# Reading a nanobody interface on an Sm domain

A phenylalanine sits on one strand of the target, an Sm domain-containing protein from a eukaryote. Its ring lies in a patch of small and hydrophobic side chains, bordered by aspartates, arginines and a tyrosine, and a nanobody is modeled against this patch. All structures here are computed rather than measured, so read every effect on binding as a prediction.

Target sequence: MSTGGAEKPGSGVGGGGGGSVKTPSDFLKSIRGRPVVVKLNSGVDYRGILACLDGYMNIAMEQTEEYVNGQLKNKYGDAFIRGNNVLYISTSKQTLTDGA

Starting nanobody: QVKLQESGGGLVQPGGSLRLSCASSVPVSSIRILGWYRQAPGKQRELVAGIIRSGVTDYADSVKGRFTISRDDAKNTVFLQMNSLTTEDTAVYYCNAFVVRGDDDYDYWGQGTQVTVSS

A model of the two together, with the target as the first chain:
């Protein structure tokens, strides 16, 4: 049988919180469309607008800037970041750490 | 529901090439993230190549320069051109589509196609 199944992103992760963000999936939905910093395992930061994030932490961003050691190195329009390279995603008050 | 069908796998000698295809039941131009993953026996499934709706791509370091992901919107098909294959590329290759539907997000998977690199 050749049929693949659908998987809902973040559905296998426990650890729901109280109040405003209960699960990693709830946090991810709450930050879509917002300015974020994506820190890579390499130490590089991407700063921009989070357009899309899938269940494997692959990230589509808009208005993206690359920073290395705090210095702006490149400006992109759209960017794609593979999830295995992501150390964490940060907004003003909250951080999501890949693999934590 | 999105249905994905991979094809083009097979047996190939080291140094050879294969082109994988993934046919989609919905317009590929509407899918937010399209990707090719692979899983070798005893290993975790890993993203090999991805393409977002705007056309920007990224690749695993192990395949960069050898593999190319592309999309043909008229054929509703995603391709993976694989060149300079080595035995380390032996795996089942899966097509994945990340789709947003209302308030929910879904990853859809194909059934996979076997690629075997052997002399």
């Amino acid at each position: 049988m050749s049929t693949g199944g659908a998987e809902k992103p973040g559905s296998g992760v426990g650890g729901g919180g109280g109040g405003s963000v209960k699960t990693p999936s709830d946090f991810l939905k709450s930050i879509r469309g917002r300015p974020v910093v994506v820190k890579l395992n390499s130490g590089v930061d991407y700063r921009g607008i989070l357009a899309c994030l899938d269940g494997y932490m692959n990230i589509a961003m808009e208005q993206t800037e690359e920073y290395v050691n705090g210095q702006l190195k490149n400006k992109y329009g759209d960017a794609f970041i593979r999830g295995n390279n992501v150390l964490y995603i940060s907004t003003s008050k909250q951080t999501l750490t890949d693999g934590a | 529901q999105v249905k994905l069908q991979e094809s083009g796998g097979g047996l190939v000698q080291p140094g050879g090439s294969l082109r994988l295809s993934c046919a989609s039941s919905v317009p590929v131009s509407s899918i937010r993230i399209l990707g090719w993953y692979r899983q070798a026996p005893g290993k975790q499934r890993e993203l090999v190549a991805g393409i977002i709706r705007s056309g920007v791509t990224d690749y695993a370091d192990s395949v960069k320069g050898r593999f190319t992901i592309s999309r043909d919107d008229a054929k509703n098909t995603v391709f993976l051109q694989m060149n300079s294959l080595t035995t380390e590329d032996t795996a089942v290759y899966y097509c994945n589509a990340f789709v947003v539907r209302g308030d929910d997000d879904y990853d859809y998977w194909g059934q996979g196609t076997q690629v075997t690199v052997s002399s």

Residues are numbered sequentially along each chain, without an antibody numbering scheme. Every swap is in the nanobody. Each mutant is built on and compared with the incumbent, the best design so far.

## CDR3 and its neighboring loops

Problem: Binder Asp105 forms a salt bridge with target Arg32 and rests against target Pro9. What does Asp105→Tyr do?

Solution: The mutant is far less likely to bind, by the model, and has no reliable pose. Tyrosine is neutral and bulky, so the lost charge pair is a likely cause.

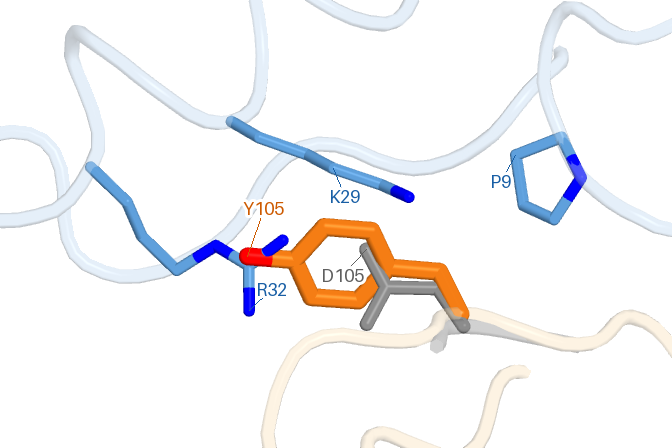
Asp105→Tyr is laid onto the incumbent's pose near target Pro9, Lys29 and Arg32, with the old side chain gray, the new one orange and target residues blue. Each close-up shows one of several predicted models, with close polar atoms joined by dashes; the text follows the consensus of the predictions, so the two can differ.

Problem: Binder Ile52 covers target Ala60 and Phe80. Binder Asp107 touches target Tyr56, makes a backbone hydrogen bond with Glu7 and lies near the like-charged Asp54. How does Ile52→Ala + Asp107→Leu fare?

Solution: It underperforms in silico, and its placement is uncertain. Alanine may leave the hydrophobic patch poorly covered, or leucine may suit a polar spot badly.

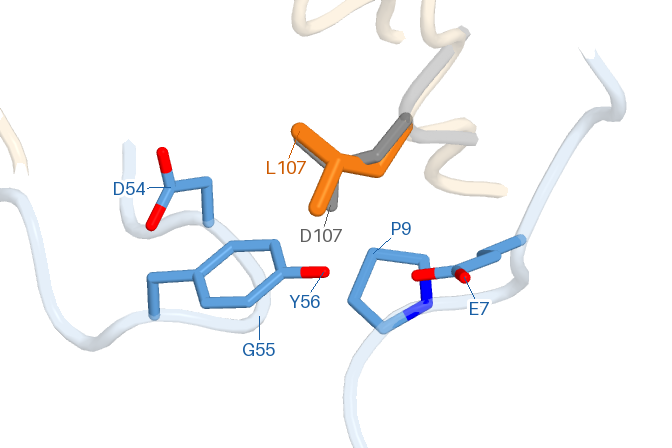
Asp107→Leu is overlaid on the incumbent's pose near target Glu7, Asp54 and Tyr56.

Problem: Asp105→Met + Asp107→Met replaces both the partner of target Arg32 and the aspartate beside target Tyr56. What follows?

Solution: A much weaker binder is expected, with no settled pose. The salt bridge is again impossible, though the second methionine may share the blame.

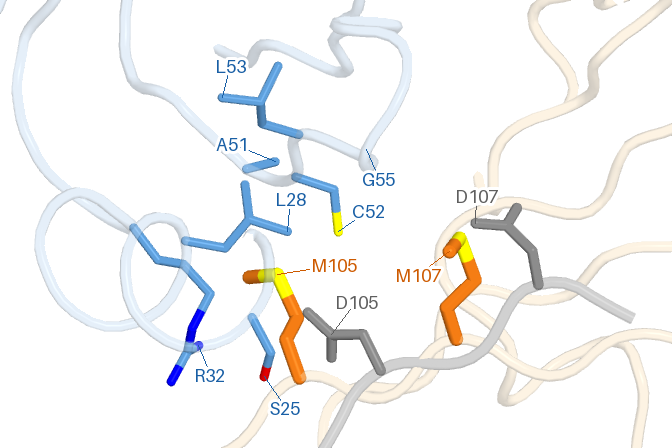
Asp105→Met + Asp107→Met is shown with target Leu28, Arg32, Cys52 and Leu53.

Problem: Binder Ile33 nestles among target Cys52, Asp54, Asn58 and Phe80, while binder Tyr106 grazes target Ala6, Glu7 and Pro9. What comes of Ile33→Tyr + Tyr106→Lys?

Solution: This mutant underperforms badly in silico, and the model cannot place it with confidence. Tyrosine may be too large for the enclosed position 33, but the lysine's effect cannot be separated.

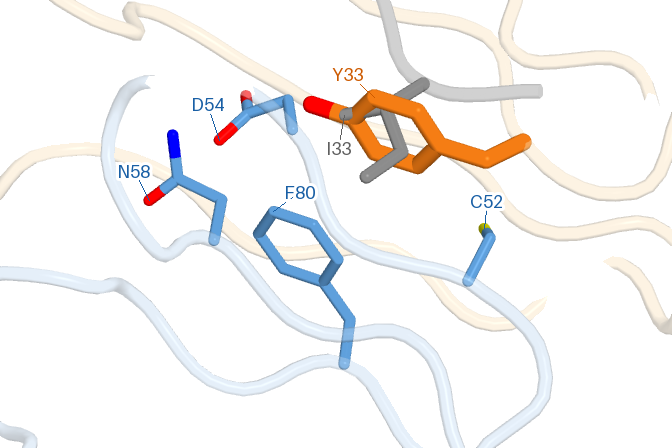
Ile33→Tyr is shown among target Cys52, Asp54, Asn58 and Phe80.

## CDR2 and the strand bearing target Phe80

Problem: Binder Gly50 makes only glancing contact with target Phe80. What is the effect of Gly50→Leu?

Solution: By the model, binding becomes far less likely, and no dependable pose emerges. Glycine's lack of a side chain probably leaves room for the target's ring, which leucine would crowd.

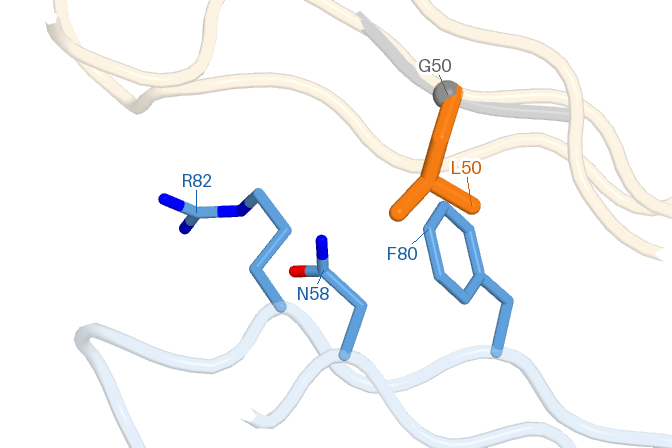
Gly50→Leu is laid onto the incumbent's pose beside target Asn58, Phe80 and Arg82.

Problem: Binder Ser54 hydrogen-bonds to target Asp78, and binder Phe98 lies against target Pro9, Cys52, Leu53 and Asp54. How does Ser54→Gly + Phe98→Met compare?

Solution: It is expected to be a much weaker binder, and its pose is unresolved. Glycine lacks the hydroxyl that suits an aspartate, and methionine changes the shape at position 98. Either could matter.

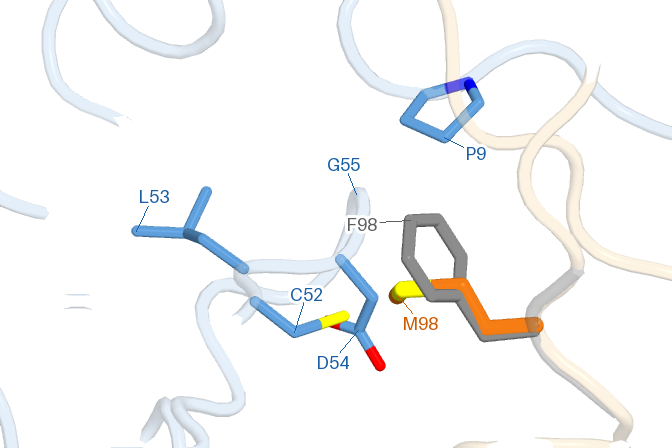
Phe98→Met is overlaid on the incumbent's pose near target Pro9, Cys52, Leu53 and Asp54.

Problem: Binder Arg32 leans on target Cys52, and binder Ser54 meets target Asp78. What does Arg32→Val + Ser54→Lys bring?

Solution: The mutant is less likely to bind, by the model, and lacks a trustworthy pose. Lysine complements aspartate in charge but may overshoot so close a partner. Valine may also be too short to reach the cysteine.

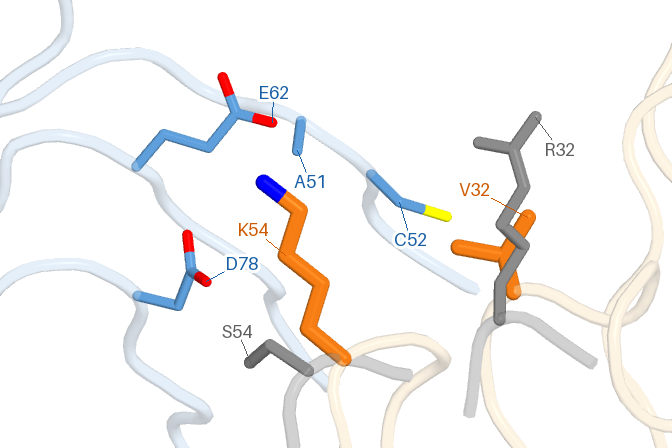
Arg32→Val + Ser54→Lys is shown with target Ala51, Cys52, Glu62 and Asp78.

Problem: Binder Asp58 touches target Phe80 and forms a salt bridge with target Arg82. Binder Asn96 has no lasting target contact. What happens with Asp58→Asn + Asn96→Gln?

Solution: The mutant outperforms in silico and becomes the incumbent. Binder Asn58 hydrogen-bonds to target Arg82 and the Phe80 backbone, while the longer Gln96 reaches target Asp54 with a hydrogen bond. Amides can donate as well as accept these bonds, which may explain the gain, though neither swap is isolated.

Nearby contacts also rearrange. Binder Leu47 gains contact with target Phe80 and a backbone hydrogen bond to Arg82, and binder Asp107 bonds to the target's Gly55 backbone. Target Arg82 loses its links to binder Tyr59 and Asp61, along with the like-charged neighbor Lys64.

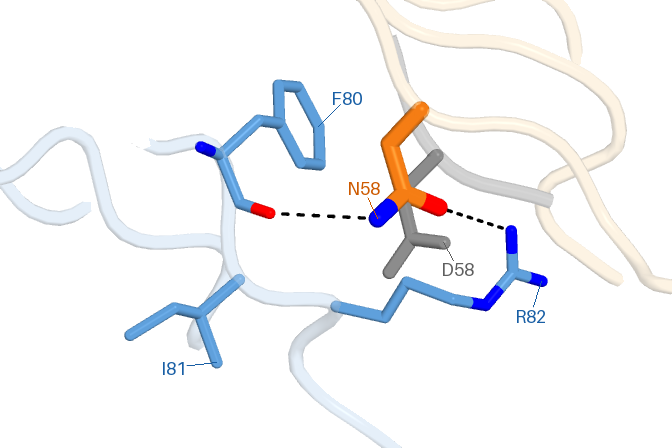
Asp58→Asn is shown beside target Phe80, Ile81 and Arg82.

## Around the rim of the site

Problem: Binder Tyr106 has no persistent contact with the target in the incumbent. What does Tyr106→Asn do?

Solution: A stronger binder is expected, and the swap is kept. Asn106 makes no steady contact either, but the pose shifts and binder Ile33 gains target Leu53 and Ala60. The benefit seems indirect, perhaps through the shape of CDR3.

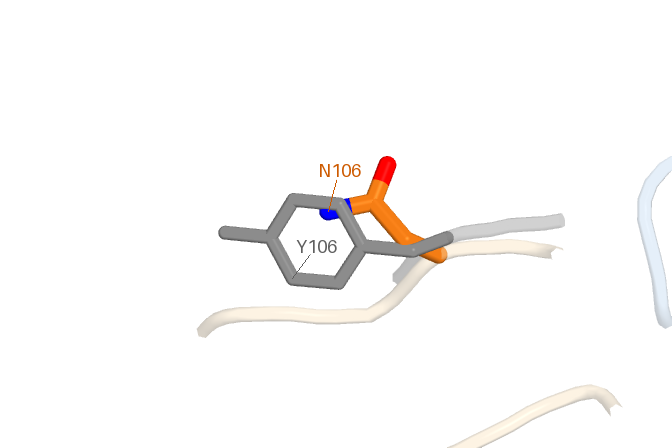
Tyr106→Asn is shown with no target residue close enough to draw.

Problem: Binder Ile52 covers target Ala60 and Phe80, and binder Asp105 pairs with target Arg32. Where does Ile52→Leu + Asp105→Glu land?

Solution: It performs about equally in silico, so the incumbent stays. Leucine covers the same residues and glutamate retains the salt bridge, consistent with each preserving the needed chemistry.

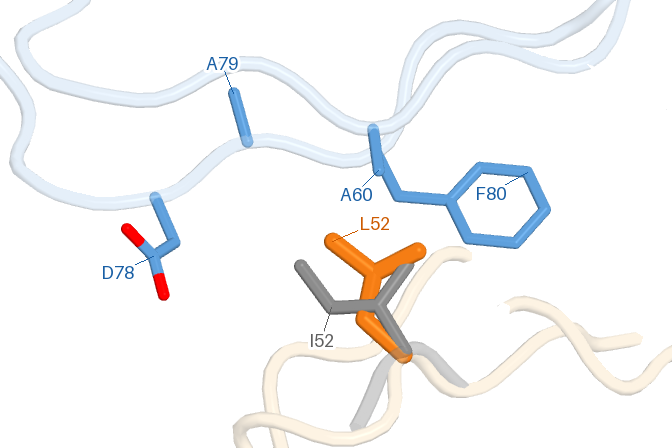
Ile52→Leu is shown with target Ala60, Asp78, Ala79 and Phe80.

Problem: Binder Ser54 bonds to target Asp78, and binder Phe98 now contacts target Cys52, Leu53 and Asp54. What results from Ser54→Gln + Phe98→Asn?

Solution: The model makes this mutant far less likely to bind and finds no convincing pose. Each replacement of Ser54 has accompanied a loss, suggesting that its short hydroxyl matters. None came alone, however, and asparagine also gives up much of Phe98's surface.

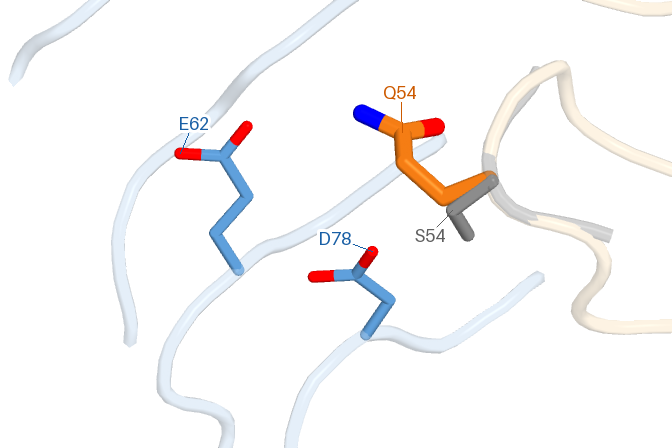
Ser54→Gln is laid onto the incumbent's pose near target Glu62 and Asp78.

Problem: Binder Arg32 rests on target Cys52. Binder Asp107 touches target Tyr56 and bonds to the Gly55 backbone, close to Asp54. How does Arg32→Trp + Asp107→Asn do?

Solution: It underperforms by a wide margin in silico. Trp32 reaches target Ala51 as well as Cys52, but Asn107 lacks the Gly55 bond, and binder Ile33 loses target Leu53. The bulky ring may unsettle its neighbors, although this pair cannot establish that.

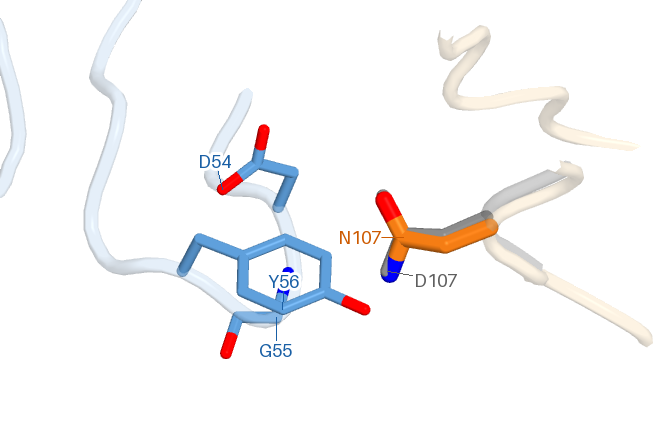
Asp107→Asn is shown beside target Asp54, Gly55 and Tyr56.

Problem: Binder Ile51 only brushes target Phe80, while binder Asp105 pairs with target Arg32. What does Ile51→Phe + Asp105→Glu yield?

Solution: This mutant is more likely to bind, by the model, and both swaps carry forward. Phe51 still just brushes the ring, Glu105 keeps the salt bridge, and binder Phe98 loses target Leu53. These contacts do not explain the gain. Glu105 earlier appeared in a tie, which hints at Phe51 without isolating it.

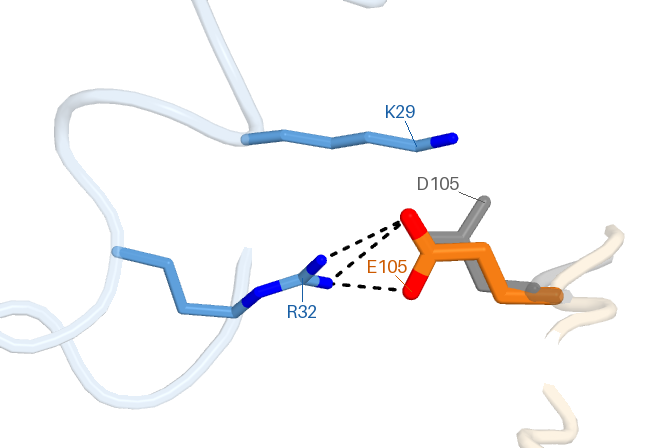
Asp105→Glu is shown near target Lys29 and Arg32.

## CDR3 beside target Asp54 and Tyr56

Problem: Binder Leu34 skims target Phe80, and binder Phe98 contacts target Cys52 and Asp54. What is the outcome of Leu34→Met + Phe98→Arg?

Solution: Expected binding is about unchanged, and the incumbent stands. Met34 remains peripheral. Arg98 touches target Asp54 and bonds to the Leu53 backbone, but leaves Cys52. Target Tyr56 gains binder Tyr37 while losing contact with Gln96 and Asp107 and its hydrogen bond to Trp109. Gains and losses may cancel.

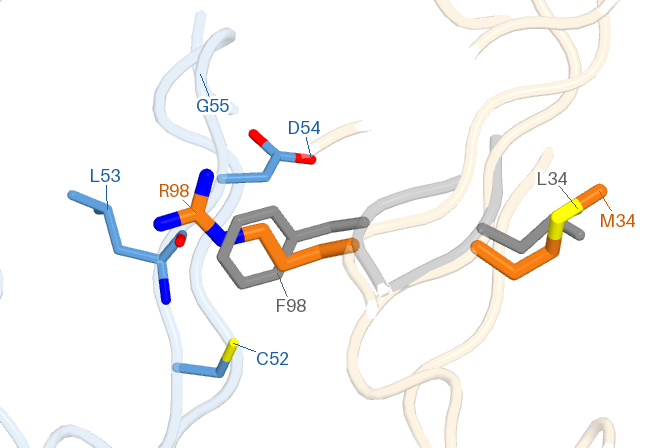
Leu34→Met + Phe98→Arg is shown with target Cys52, Leu53, Asp54 and Gly55.

Problem: What does Phe98→Arg do alone, replacing the ring that meets target Cys52 and Asp54?

Solution: It ties in silico and is not adopted. Arginine keeps both contacts and bonds to the target's Leu53 backbone, while binder Asp107 loses target Tyr56. A long side chain with a flat end can apparently stand in for the ring.

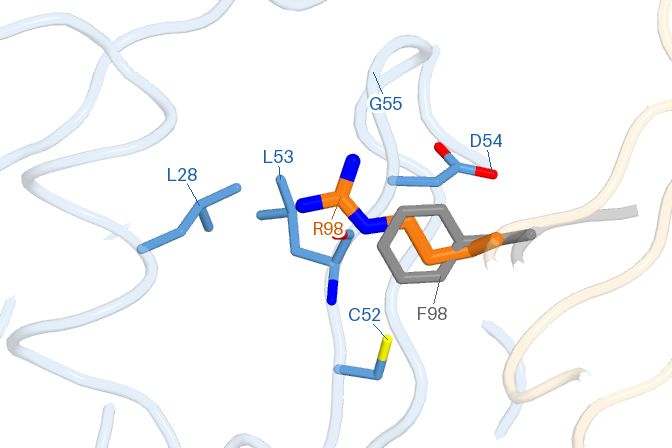
Phe98→Arg is shown near target Cys52, Leu53 and Asp54.

Problem: Binder Asp107 still contacts target Gly55 and Tyr56, near the like-charged Asp54. What about Asp107→Asn alone?

Solution: The mutant is about as likely to bind, by the model, so the incumbent remains. Asn107 keeps both contacts, removes the like-charge pairing and adds a backbone hydrogen bond with target Glu7. The charge seems unimportant here. This also points to Arg32→Trp as the cause of the earlier loss, though the background differed.

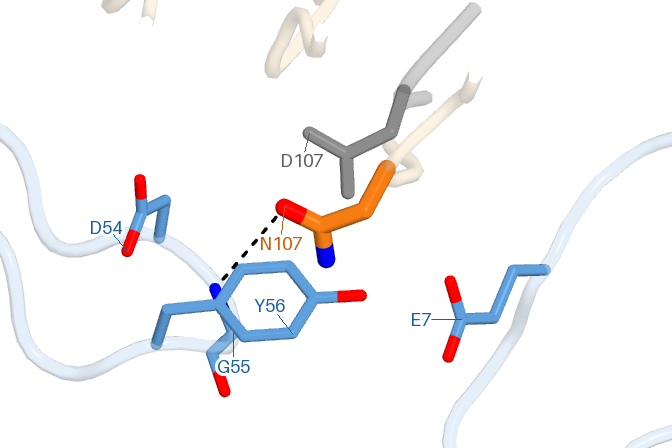
Asp107→Asn is shown with target Glu7, Asp54, Gly55 and Tyr56.

## What the target wants

The best design carries Ile51→Phe + Asp58→Asn + Asn96→Gln + Asp105→Glu + Tyr106→Asn. It is expected to be a much stronger binder than the start, and its interface is modeled with confidence.

Final nanobody: QVKLQESGGGLVQPGGSLRLSCASSVPVSSIRILGWYRQAPGKQRELVAGFIRSGVTNYADSVKGRFTISRDDAKNTVFLQMNSLTTEDTAVYYCQAFVVRGDDENDYWGQGTQVTVSS

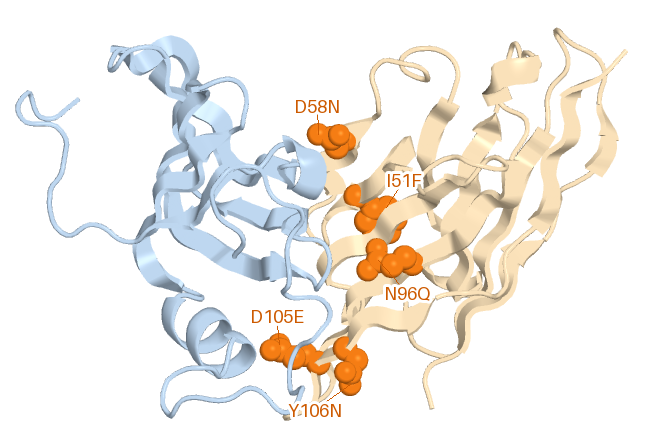
The final complex shows the target in pale blue, the binder in pale orange and the side chains changed from the start as orange spheres.

The predictions favor an aliphatic center, with binder Ile33 between target Cys52 and Phe80, and isoleucine or leucine at 52 over target Ala60 and Phe80. Binder Leu47 also meets Phe80, while Gly50 appears to leave it room. Phe51 and Asn106 are favored additions whose roles look indirect.

Around that center, the model prefers matched polar groups: binder Ser54 for target Asp78, Asn58 for the Phe80 backbone and Arg82, and an acid at 105 for target Arg32. Binder Gln96 ends up against target Tyr56, alongside Trp109 and position 107, which accepts aspartate or asparagine. Position 98 takes phenylalanine or arginine.

The clearest swaps to avoid are leucine at binder position 50 and tyrosine at 105. Paired swaps also caution against methionine at 105, a large ring at 33, shrinking 52, greasy side chains at 107, methionine or asparagine at 98, and replacing binder Arg32 or Ser54.